Client: The target is ubiquitin-related modifier 1 homolog, and the binder is a nanobody, with each chain numbered sequentially from its first residue.
Target sequence: MTTLELQFGGGLEALFSHKKQMEVRVPDESVRTIKDLIEYIRTTLIRERHDMFISQGTLRPGILVLVNDVDWELVDAREYVLKEGDHISFISTLHGG
Starting nanobody: EVQLVESGGGLVQPGGSLRLSCAASGRTLSDYYLAWFRQAPGQEREFVAGIIWSVGFTLYADSVRGRFTNSRDNSKNTLYLQMNSLRAEDTAVYYCAARLLRGGGSYRDENYFDYWGQGTLVTVSS

This is the structural model for those sequences.
């Protein structure tokens, strides 16, 4: 089990009953990387309007991903290996309204 | 080309409040991330709070979470920091800074910020 702190913003919090932040524990054998985490969020935490998060099998364009407040592109993006206590943020930046 | 001017600093007793302002000019801020940093004497500059301008999403240092509120007025191109429950350790020069949102890197590391104000002094003393 890996414990993570997830943040959602830019309107994405609507998918999570307007929770902007939540602590989750994920099975570390099946949820190892951010790629796996995105799928876990899609299947386990989102109940409706999945297209706000996933588009054509990948994270919707315009969602900024931060790993411990660093742009995920600096830390291997989808292949980043999750660590205990990681802060992972998903912020939609193209939702002007 | 972004110009930043801080104001609102002053002397305040512990437990008091201040509101800092950072007026921005030169460019529309829709592609920018703005932040407050502070520097106490003899210490490195440290992140306080940041905001994604276009959507108003905020990040806070743990030391100020729950006491400080970062906000912006899009029509006036002004960033605000409402500081409540001030403590002696909040004494510092406070700086407003800006960077492109999509420039990569850290949103808490001063080295990724391209534009800086001159700073405004906040002194918390009894």
């Amino acid at each position: 089990m890996t414990t993570l702190e997830l943040q959602f913003g830019g309107g994405l919090e609507a998918l999570f009953s307007h929770k902007k932040q939540m602590e989750v524990r994920v099975p570390d054998e099946s949820v190892r990387t951010i790629k796996d985490l995105i799928e876990y969020i899609r299947t386990t935490l989102i109940r409706e309007r999945h297209d706000m998060f996933i588009s054509q099998g990948t994270l919707r364009p315009g969602i900024l991903v931060l790993v411990n407040d660093v742009d995920w592109e600096l830390v291997d993006a989808r292949e980043y290996v999750l660590k205990e206590g990681d802060h992972i943020s998903f912020i939609s930046t193209l939702h002007g309204g | 080309e972004v110009q930043l001017v801080e104001s609102g600093g002053g002397l305040v007793q512990p437990g008091g409040s201040l509101r800092l302002s950072c007026a921005a000019s030169g460019r529309t801020l829709s592609d920018y991330y703005l932040a407050w940093f502070r520097q106490a004497p003899g210490q490195e500059r440290e992140f306080v709070a940041g905001i994604i301008w276009s959507v108003g999403f905020t990040l806070y240092a743990d030391s100020v979470r729950g006491r400080f509120t970062n906000s912006r007025d899009n029509s006036k191109n002004t960033l605000y920091l409402q500081m409540n429950s001030l403590r002696a350790e909040d004494t510092a020069v406070y700086y407003c800074a800006a960077r492109l949102l999509r420039g990569g890197g850290s949103y808490r590391d001063e080295n990724y910020f391209d534009y800086w104000g001159q700073g405004t002094l906040v002194t918390v003393s009894s």

Consultant: Every structure and every effect on binding discussed here is computed, a model's reasonable guess at best, and none of it has been measured.

Client: The starting design is the first incumbent. What happens with Val55His/Leu59Tyr/Ser106Ala, two mutations in CDR2 and one in CDR3?

Consultant: Predicted affinity falls sharply, so the incumbent stays. In it, the binder's Val55 packs against the target's Gly10 and Thr93, Leu59 lies against Asp69, and Ser106 lightly touches Asp69, Val70 and Leu74. The model finds no reliable placement for the three replacements. Histidine and tyrosine are both larger and more polar than what they replace, which may disturb a close fit, but the mutations can't be judged separately.

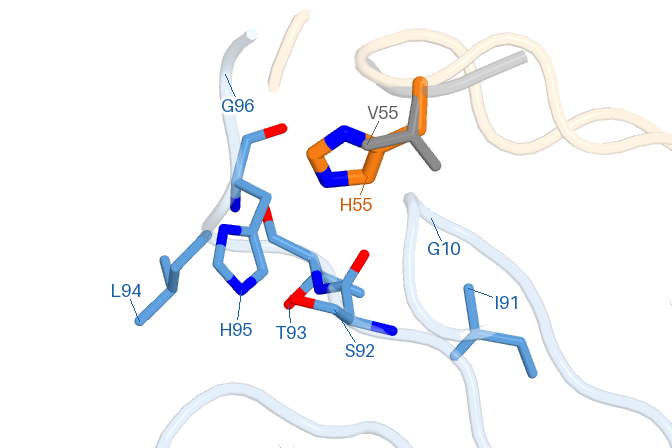
Val55His laid onto the earlier design's pose near target residues Gly10, Ile91 and Thr93, with the old side chain gray, the new one orange and the target blue. Each close-up shows one of several predicted models, with close polar atoms joined by dashes; only those that persist from model to model count as bonds in the text.

Client: Next, a single mutation in CDR3 of the same incumbent: Gly104Tyr. Gly104 has no side chain. What does tyrosine do there?

Consultant: It brings a predicted loss, and the incumbent is unchanged. Gly104 only grazes the target's Asp71, and the model can't place Tyr104 with confidence. Tyrosine adds aromatic bulk but no positive charge beside an acidic residue, which may be why it doesn't help.

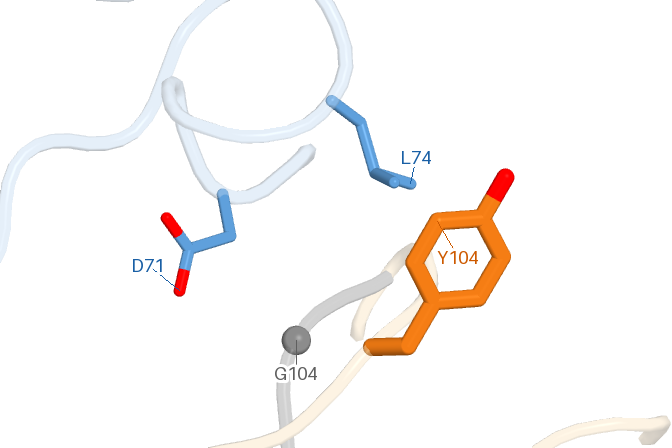
Gly104Tyr laid onto the earlier design's pose, with target residues Asp71 and Leu74.

Client: Arg108, near the end of CDR3, forms a salt bridge with the target's Asp69 and packs against it. What about Arg108Asp?

Consultant: Computed binding goes down, and Arg108 stays. The mutation swaps a positive charge for a negative one opposite an acidic residue. The likely result is repulsion where there was attraction, and the model no longer gives a dependable position for residue 108.

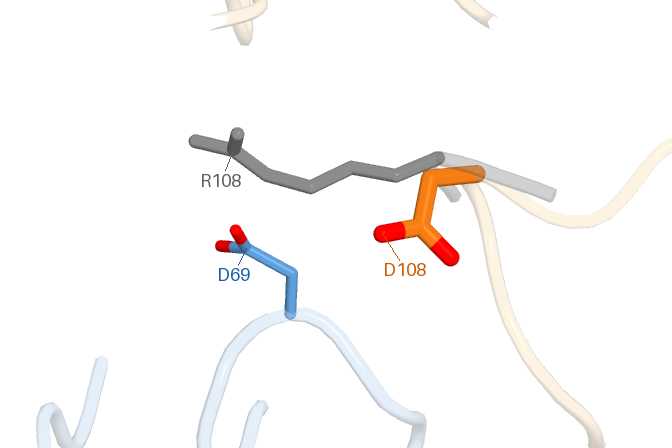
Arg108Asp beside the target's Asp69.

Client: Back to CDR2, with Val55Phe/Leu59Pro. Val55 touches the target's Gly10 and Thr93, and Leu59 touches Asp69. How does this candidate fare?

Consultant: The predicted effect is strongly negative, and neither mutation is kept. Both new side chains lack a trustworthy pose, so the fate of the old contacts is unclear. Phenylalanine is much bulkier than valine, and proline stiffens the backbone; either could upset the loop, but the pair was only tested together.

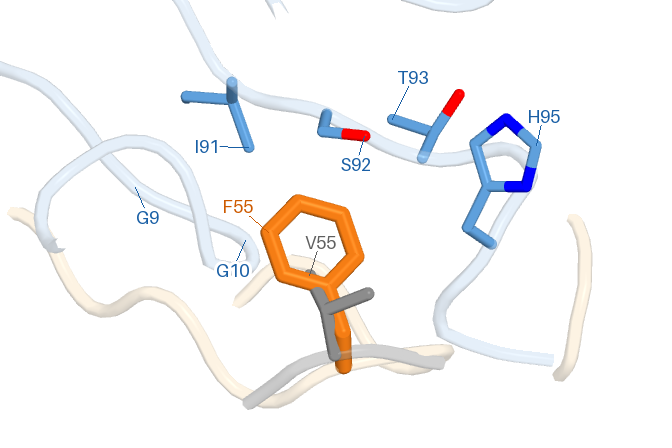
Val55Phe near target residues Gly10, Ile91 and Thr93.

Client: Now two small polar residues in the middle of CDR3: Gly104Ser/Ser106Asn. Do they improve on the light contacts there?

Consultant: No, a loss is predicted, and the incumbent holds. Before the change, Gly104 brushes Asp71, while Ser106 touches Asp69, Val70 and Leu74, all on the target. Neither new residue is placed confidently. Perhaps small neutral groups offer these acidic and nonpolar neighbors too little, though the contacts can't confirm it.

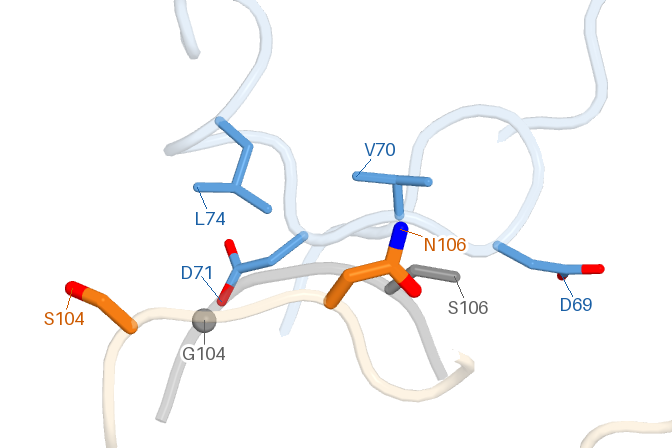
Gly104Ser and Ser106Asn near target residues Asp69, Val70, Asp71 and Leu74.

Client: The next candidate is Gly104Arg/Tyr107Trp. Tyr107 packs on the target's Leu66 and Asp71, and its backbone hydrogen-bonds with the backbone of Asp69. What is the result?

Consultant: Predicted affinity falls, and both positions keep their original residues. The model is unsure where either new side chain goes. Tryptophan's larger ring system may not fit where Tyr107 sits, but that is a guess about one half of a pair, and the result says nothing firm about arginine at 104 on its own.

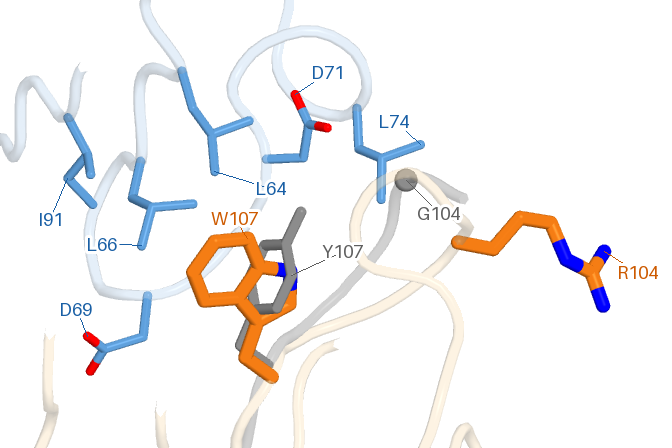
Gly104Arg and Tyr107Trp near target residues Leu66, Asp69, Asp71 and Leu74.

Client: What if arginine at 104 is paired with a smaller residue in CDR2, as Val55Ala/Gly104Arg?

Consultant: This one gives a predicted gain and becomes the incumbent, so Ala55 and Arg104 are carried forward. Ala55 only skims the target's Gly10, Ile91, Ser92 and His95, and Arg104 just reaches Leu74. The clearer change is at the binder's Arg102: it gives up hydrogen bonds to Thr93 and to the backbone of Gly62, and gains a salt bridge with Asp71. That charge pairing may help, but the two mutations can't be credited separately.

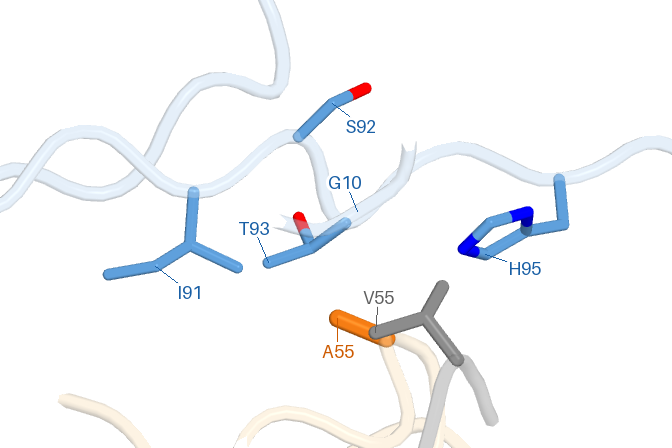
Val55Ala near target residues Gly10, Ile91, Ser92, Thr93 and His95.

Client: On the new incumbent, Arg108 still has its salt bridge with the target's Asp69. Can a neutral aromatic do the job, as Arg108Tyr?

Consultant: Computed binding goes down again, and arginine stays. Tyr108 isn't idle: it hydrogen-bonds to Asp69 and packs on it. What it lacks is a positive charge, so the probable reason is that these contacts don't make up for the lost salt bridge.

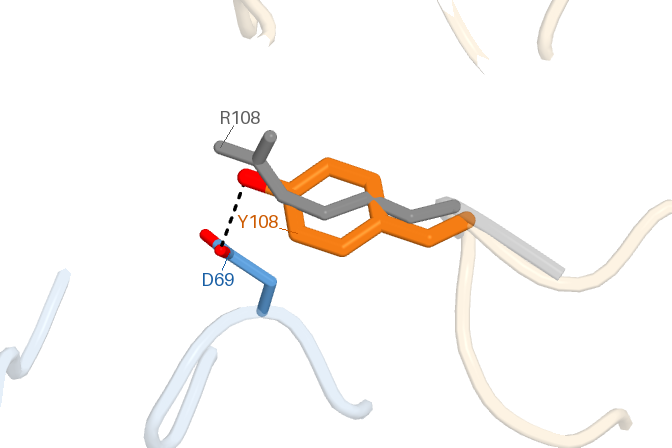
Arg108Tyr beside the target's Asp69.

Client: Gly105 sits in the middle of CDR3 and scarcely touches the target's Leu74. What does Gly105Gln do?

Consultant: It causes a large predicted loss, so glycine remains. Gln105 itself gains only a slight touch on Asp71. Around it, Leu59 picks up Leu66, Arg104 packs on Glu73 and Tyr107 hydrogen-bonds to Asp71, but Arg102 loses both its packing on Leu64 and its salt bridge with Asp71. A side chain at 105 may push the loop out of its preferred arrangement, at Arg102's expense.

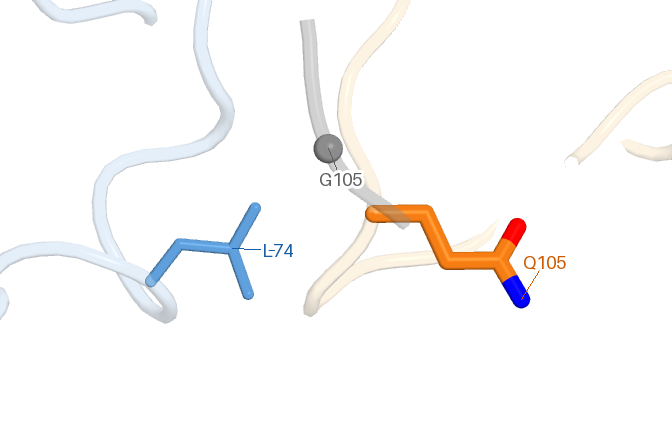
Gly105Gln near the target's Leu74.

Client: Consider Leu59Ile/Arg102Gly. Leu59 lies on the target's Asp69, while Arg102 packs on Leu64 and Asp71 and pairs with Asp71's charge. What does the model say?

Consultant: Predicted affinity drops a long way, and neither mutation is adopted. Ile59 still packs on Asp69, whereas Gly102 merely brushes Asp71. Elsewhere, Ile52 gains Leu64 as Leu101 loses it. With no side chain, glycine can't replace arginine's charge or reach, which probably contributes, though the candidate doesn't separate the two changes.

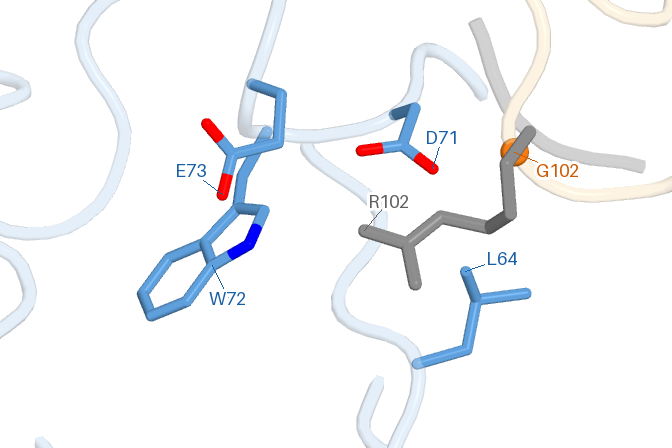
Arg102Gly near target residues Leu64, Asp71, Trp72 and Glu73.

Client: Position 59 again, now with a large aromatic: Leu59Trp/Ser106Ala. Is there more to gain from the nonpolar part of the target?

Consultant: More nonpolar contact, yes, but the predicted effect is strongly negative and the incumbent stands. Trp59 leaves Asp69 and packs on Leu66 and Ile91 instead. Ala106 keeps the same faint touches on Asp69 and Val70 that Ser106 has. The contacts alone don't explain so large a drop; tryptophan's bulk may strain the fit in ways they don't show.

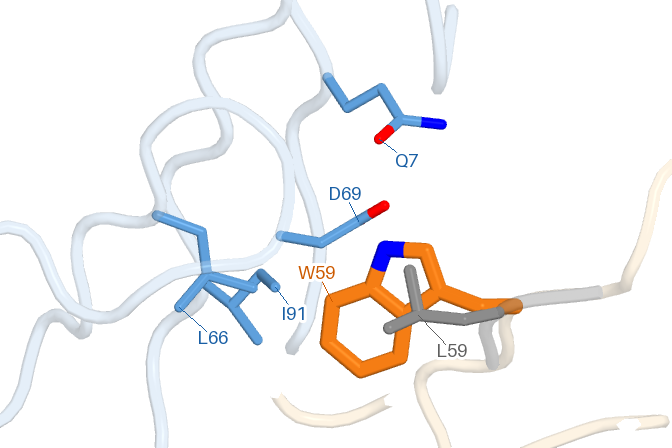
Leu59Trp near target residues Gln7, Leu66, Asp69 and Ile91.

Client: What about two arginines at once, Ser54Arg/Gly105Arg? In the incumbent, the side chain of Ser54 in CDR2 hydrogen-bonds to the backbone of the target's Thr93, and Gly105 is near Leu74.

Consultant: A large loss is predicted, and both original residues stay. Neither arginine has a settled position in the model, so it is unclear whether the Thr93 hydrogen bond survives in any form. Both replacements are far larger than the residues they displace, and crowding is a reasonable suspicion, but the mutations share the blame.

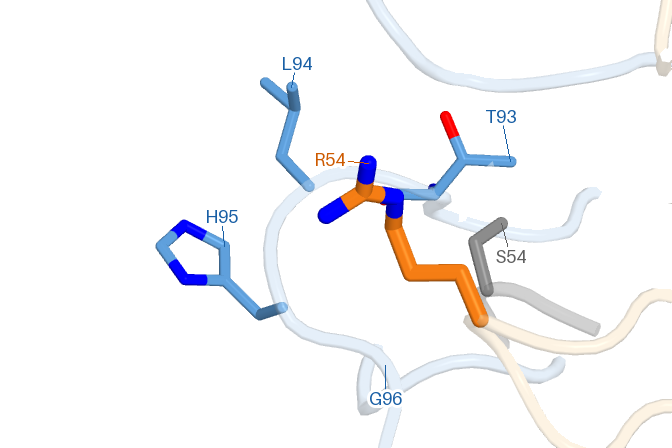
Ser54Arg near target residues Thr93, Leu94, His95 and Gly96.

Client: The next candidate returns valine to 55 and changes a charged residue in CDR3: Ala55Val/Arg102Tyr. How does it compare with the incumbent?

Consultant: Much worse, according to the predictions, so Ala55 and Arg102 remain. Ala55 has only light contacts to lose, but Arg102 packs on the target's Leu64 and Asp71 and forms the salt bridge with Asp71. Tyrosine can't supply that positive charge, a likely part of the problem. The model places neither new residue reliably, and the contributions stay entangled.

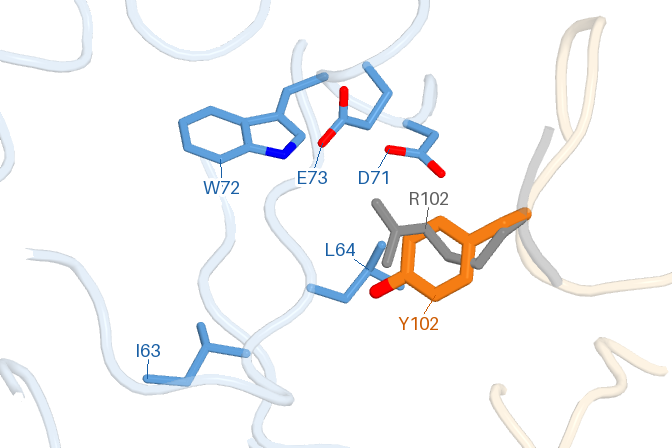
Arg102Tyr laid onto the earlier design's pose, near target residues Leu64, Asp71, Trp72 and Glu73.

Client: Phe57 in CDR2 packs on the target's Gln7, Gly9 and Ile91. Leucine is also nonpolar, so what does Phe57Leu do?

Consultant: Computed binding goes down sharply, and Phe57 is kept. This is a single mutation, so the loss belongs to it. Leucine is smaller and has no aromatic ring, so it probably can't cover the same surface, and the model offers no firm pose for it.

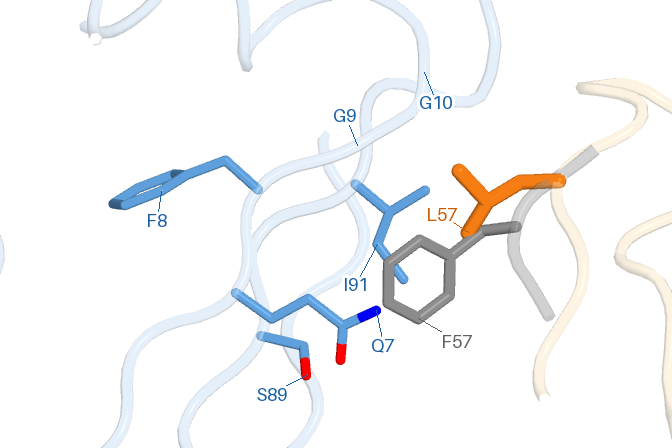
Phe57Leu near target residues Gln7, Gly9 and Ile91.

Client: Now a triple candidate: Phe57Val/Leu101Glu/Arg104Thr. Leu101, in CDR3, packs on the target's Leu64, and Arg104 grazes Leu74. Where does it land?

Consultant: Far below the incumbent in predicted affinity, with nothing carried forward. Val57 still packs on Gly9 and Ile91 but loses Gln7. Glu101 only skims Leu64 and Thr93, Thr104 keeps the faint touch on Leu74, and Ile52 no longer packs on Ile91. A smaller residue at 57 and a charged one against Leu64 both plausibly weaken nonpolar packing, but their shares are unknown.

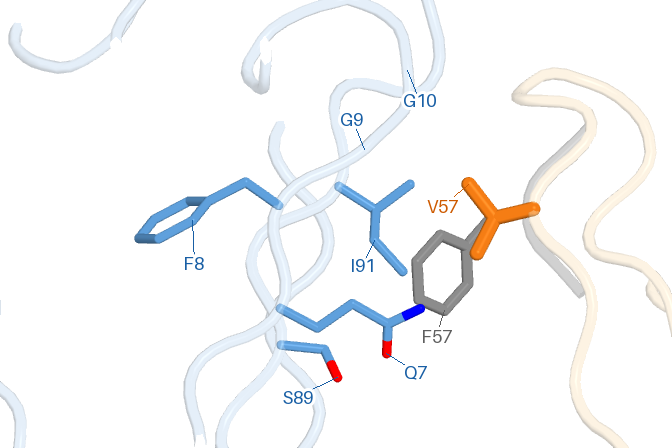
Phe57Val near target residues Gln7, Gly9 and Ile91.

Client: Ser106 lightly touches the target's Asp69 and Val70. What follows from the single mutation Ser106Glu, which puts a negative charge near Asp69?

Consultant: A predicted gain, and Glu106 joins Ala55 and Arg104 in the incumbent. Glu106 packs on Val70, Ile52 gains Leu64, and Leu59 gains Leu66. Against that, Arg102 loses its salt bridge with Asp71. The longer side chain's reach to Val70 may outweigh the unfavorable charge, but with contacts both won and lost, the explanation is tentative.

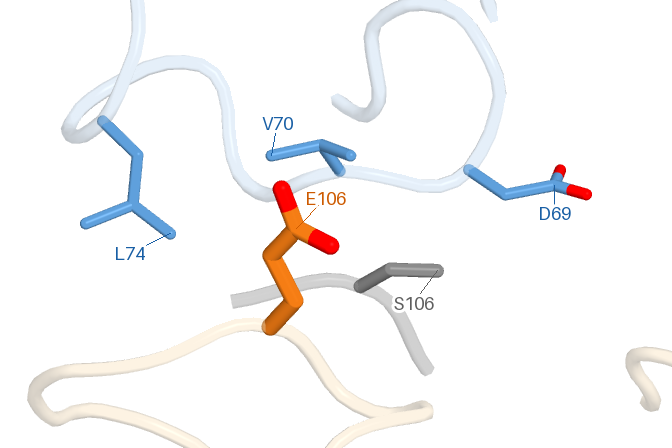
Ser106Glu near target residues Asp69, Val70 and Leu74.

Client: With Glu106 in place, what about Arg104Gly/Tyr107Leu? Arg104 now has no steady contact with the target, and Tyr107 only lightly touches Leu64, Leu66, Asp69 and Asp71.

Consultant: The predicted effect is strongly negative, and the incumbent keeps Arg104 and Tyr107. Oddly, Leu107 looks good locally: it packs on Leu66 and forms a backbone-to-backbone hydrogen bond with Asp69. Gly104 just touches Leu74, and Ile52 loses Leu64. The contacts don't account for the size of the loss. Removing arginine's positive charge near an acidic stretch may matter, but this pair can't prove it.

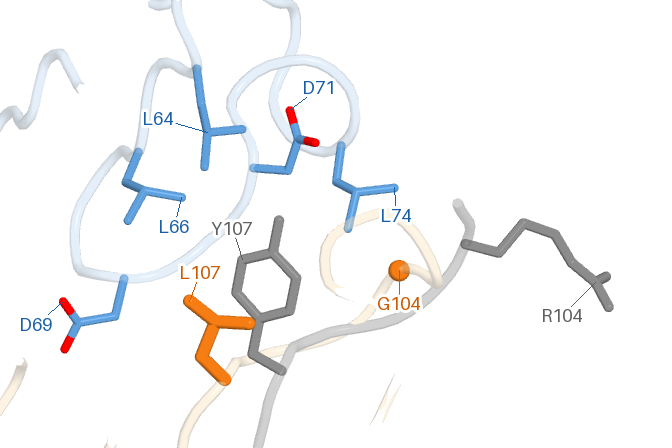
Arg104Gly and Tyr107Leu near target residues Leu64, Leu66, Asp69, Asp71 and Leu74.

Client: Try leucine at 107 with Arg104 left alone: Gly56Ala/Glu106Ser/Tyr107Leu. Gly56, in CDR2, has no steady target contact, and Glu106 packs on Val70. What is the outcome?

Consultant: Predicted affinity rises, and all three mutations enter the incumbent. Leu107 again packs on Leu66 and pairs backbone to backbone with Asp69. The backbone of Gly103 gains a hydrogen bond to Asp71, and Arg108 packs on Asp69 once more. In exchange, Ser106 returns to light touches, Ile52 loses Leu64, and Leu59 loses Leu66 and Asp69. Ala56 still makes no steady contact. Leucine's nonpolar match with Leu66 may help, but the gain belongs to the three together.

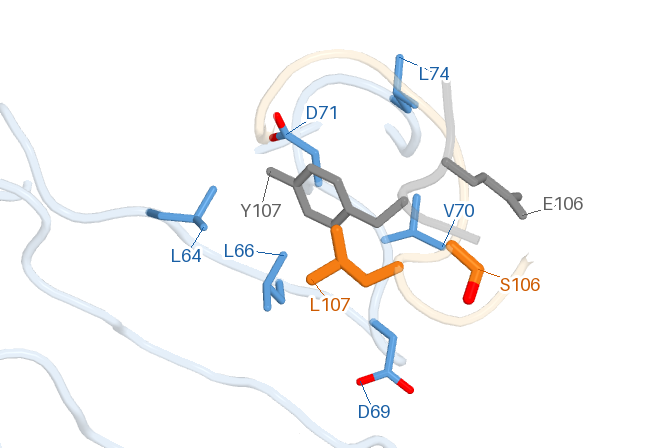
Glu106Ser and Tyr107Leu near target residues Leu66, Asp69, Val70 and Asp71.

Client: That is the last candidate. Which design is best overall, and how does it differ from the start?

Consultant: The latest incumbent is the best, with a large predicted gain over the starting design. It carries Val55Ala/Gly56Ala/Gly104Arg/Tyr107Leu, and position 106 is back to its original serine.
Final nanobody: EVQLVESGGGLVQPGGSLRLSCAASGRTLSDYYLAWFRQAPGQEREFVAGIIWSAAFTLYADSVRGRFTNSRDNSKNTLYLQMNSLRAEDTAVYYCAARLLRGRGSLRDENYFDYWGQGTLVTVSS

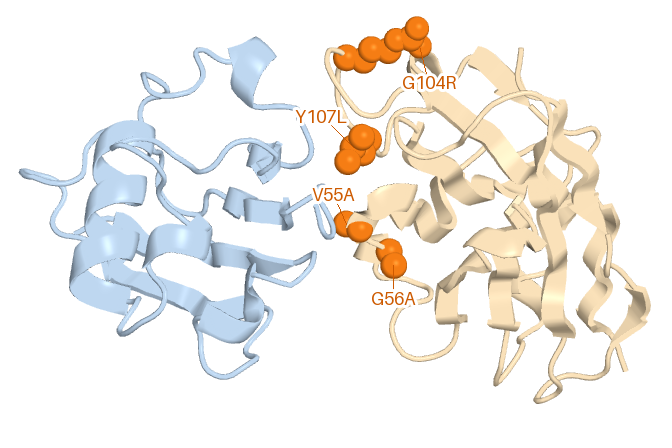
The whole final complex, with the target pale blue, the binder pale orange, and the side chains that differ from the start shown as orange spheres.

Client: So what does this target want from a binder?

Consultant: The predictions favor two kinds of contact side by side. The first is nonpolar. Phe57 covers the target's Gln7, Gly9 and Ile91, and wants to stay a large aromatic: leucine alone costs a lot, and valine appears only in a losing candidate. Ile52 on Ile91 and Leu101 on Leu64 extend this patch; Ile52 is never mutated, and glutamate at 101 is tested only in a losing group.

The second is positive charge facing the target's acidic Asp69 and Asp71. Arg108 is the clearest case, since aspartate and tyrosine each lose on their own. Arg102 probably matters for Asp71, as both candidates that replace it fare badly, but each carries another mutation, and Ser106Glu gains even while that salt bridge is missing.

In the middle of CDR3, Gly105 is best left without a side chain: glutamine alone is a large loss, and arginine fails in a pair. Arginine at 104 is favored in the right company, though it loses beside Trp107. Leucine at 107 also depends on its partners, appearing in one loss and one gain. Position 106 accepts serine or glutamate, while alanine and asparagine there appear only in losing candidates.

In CDR2, small alanine at 55 belongs to the best design, and histidine, phenylalanine and a return to valine all sit in losing combinations. Leu59 and Ser54 are also safer unchanged, though no mutation at either is tested alone. Above all, the predictions advise against putting negative charge at 108, shrinking Phe57 or filling in Gly105, and they warn that a new contact doesn't guarantee a better binder.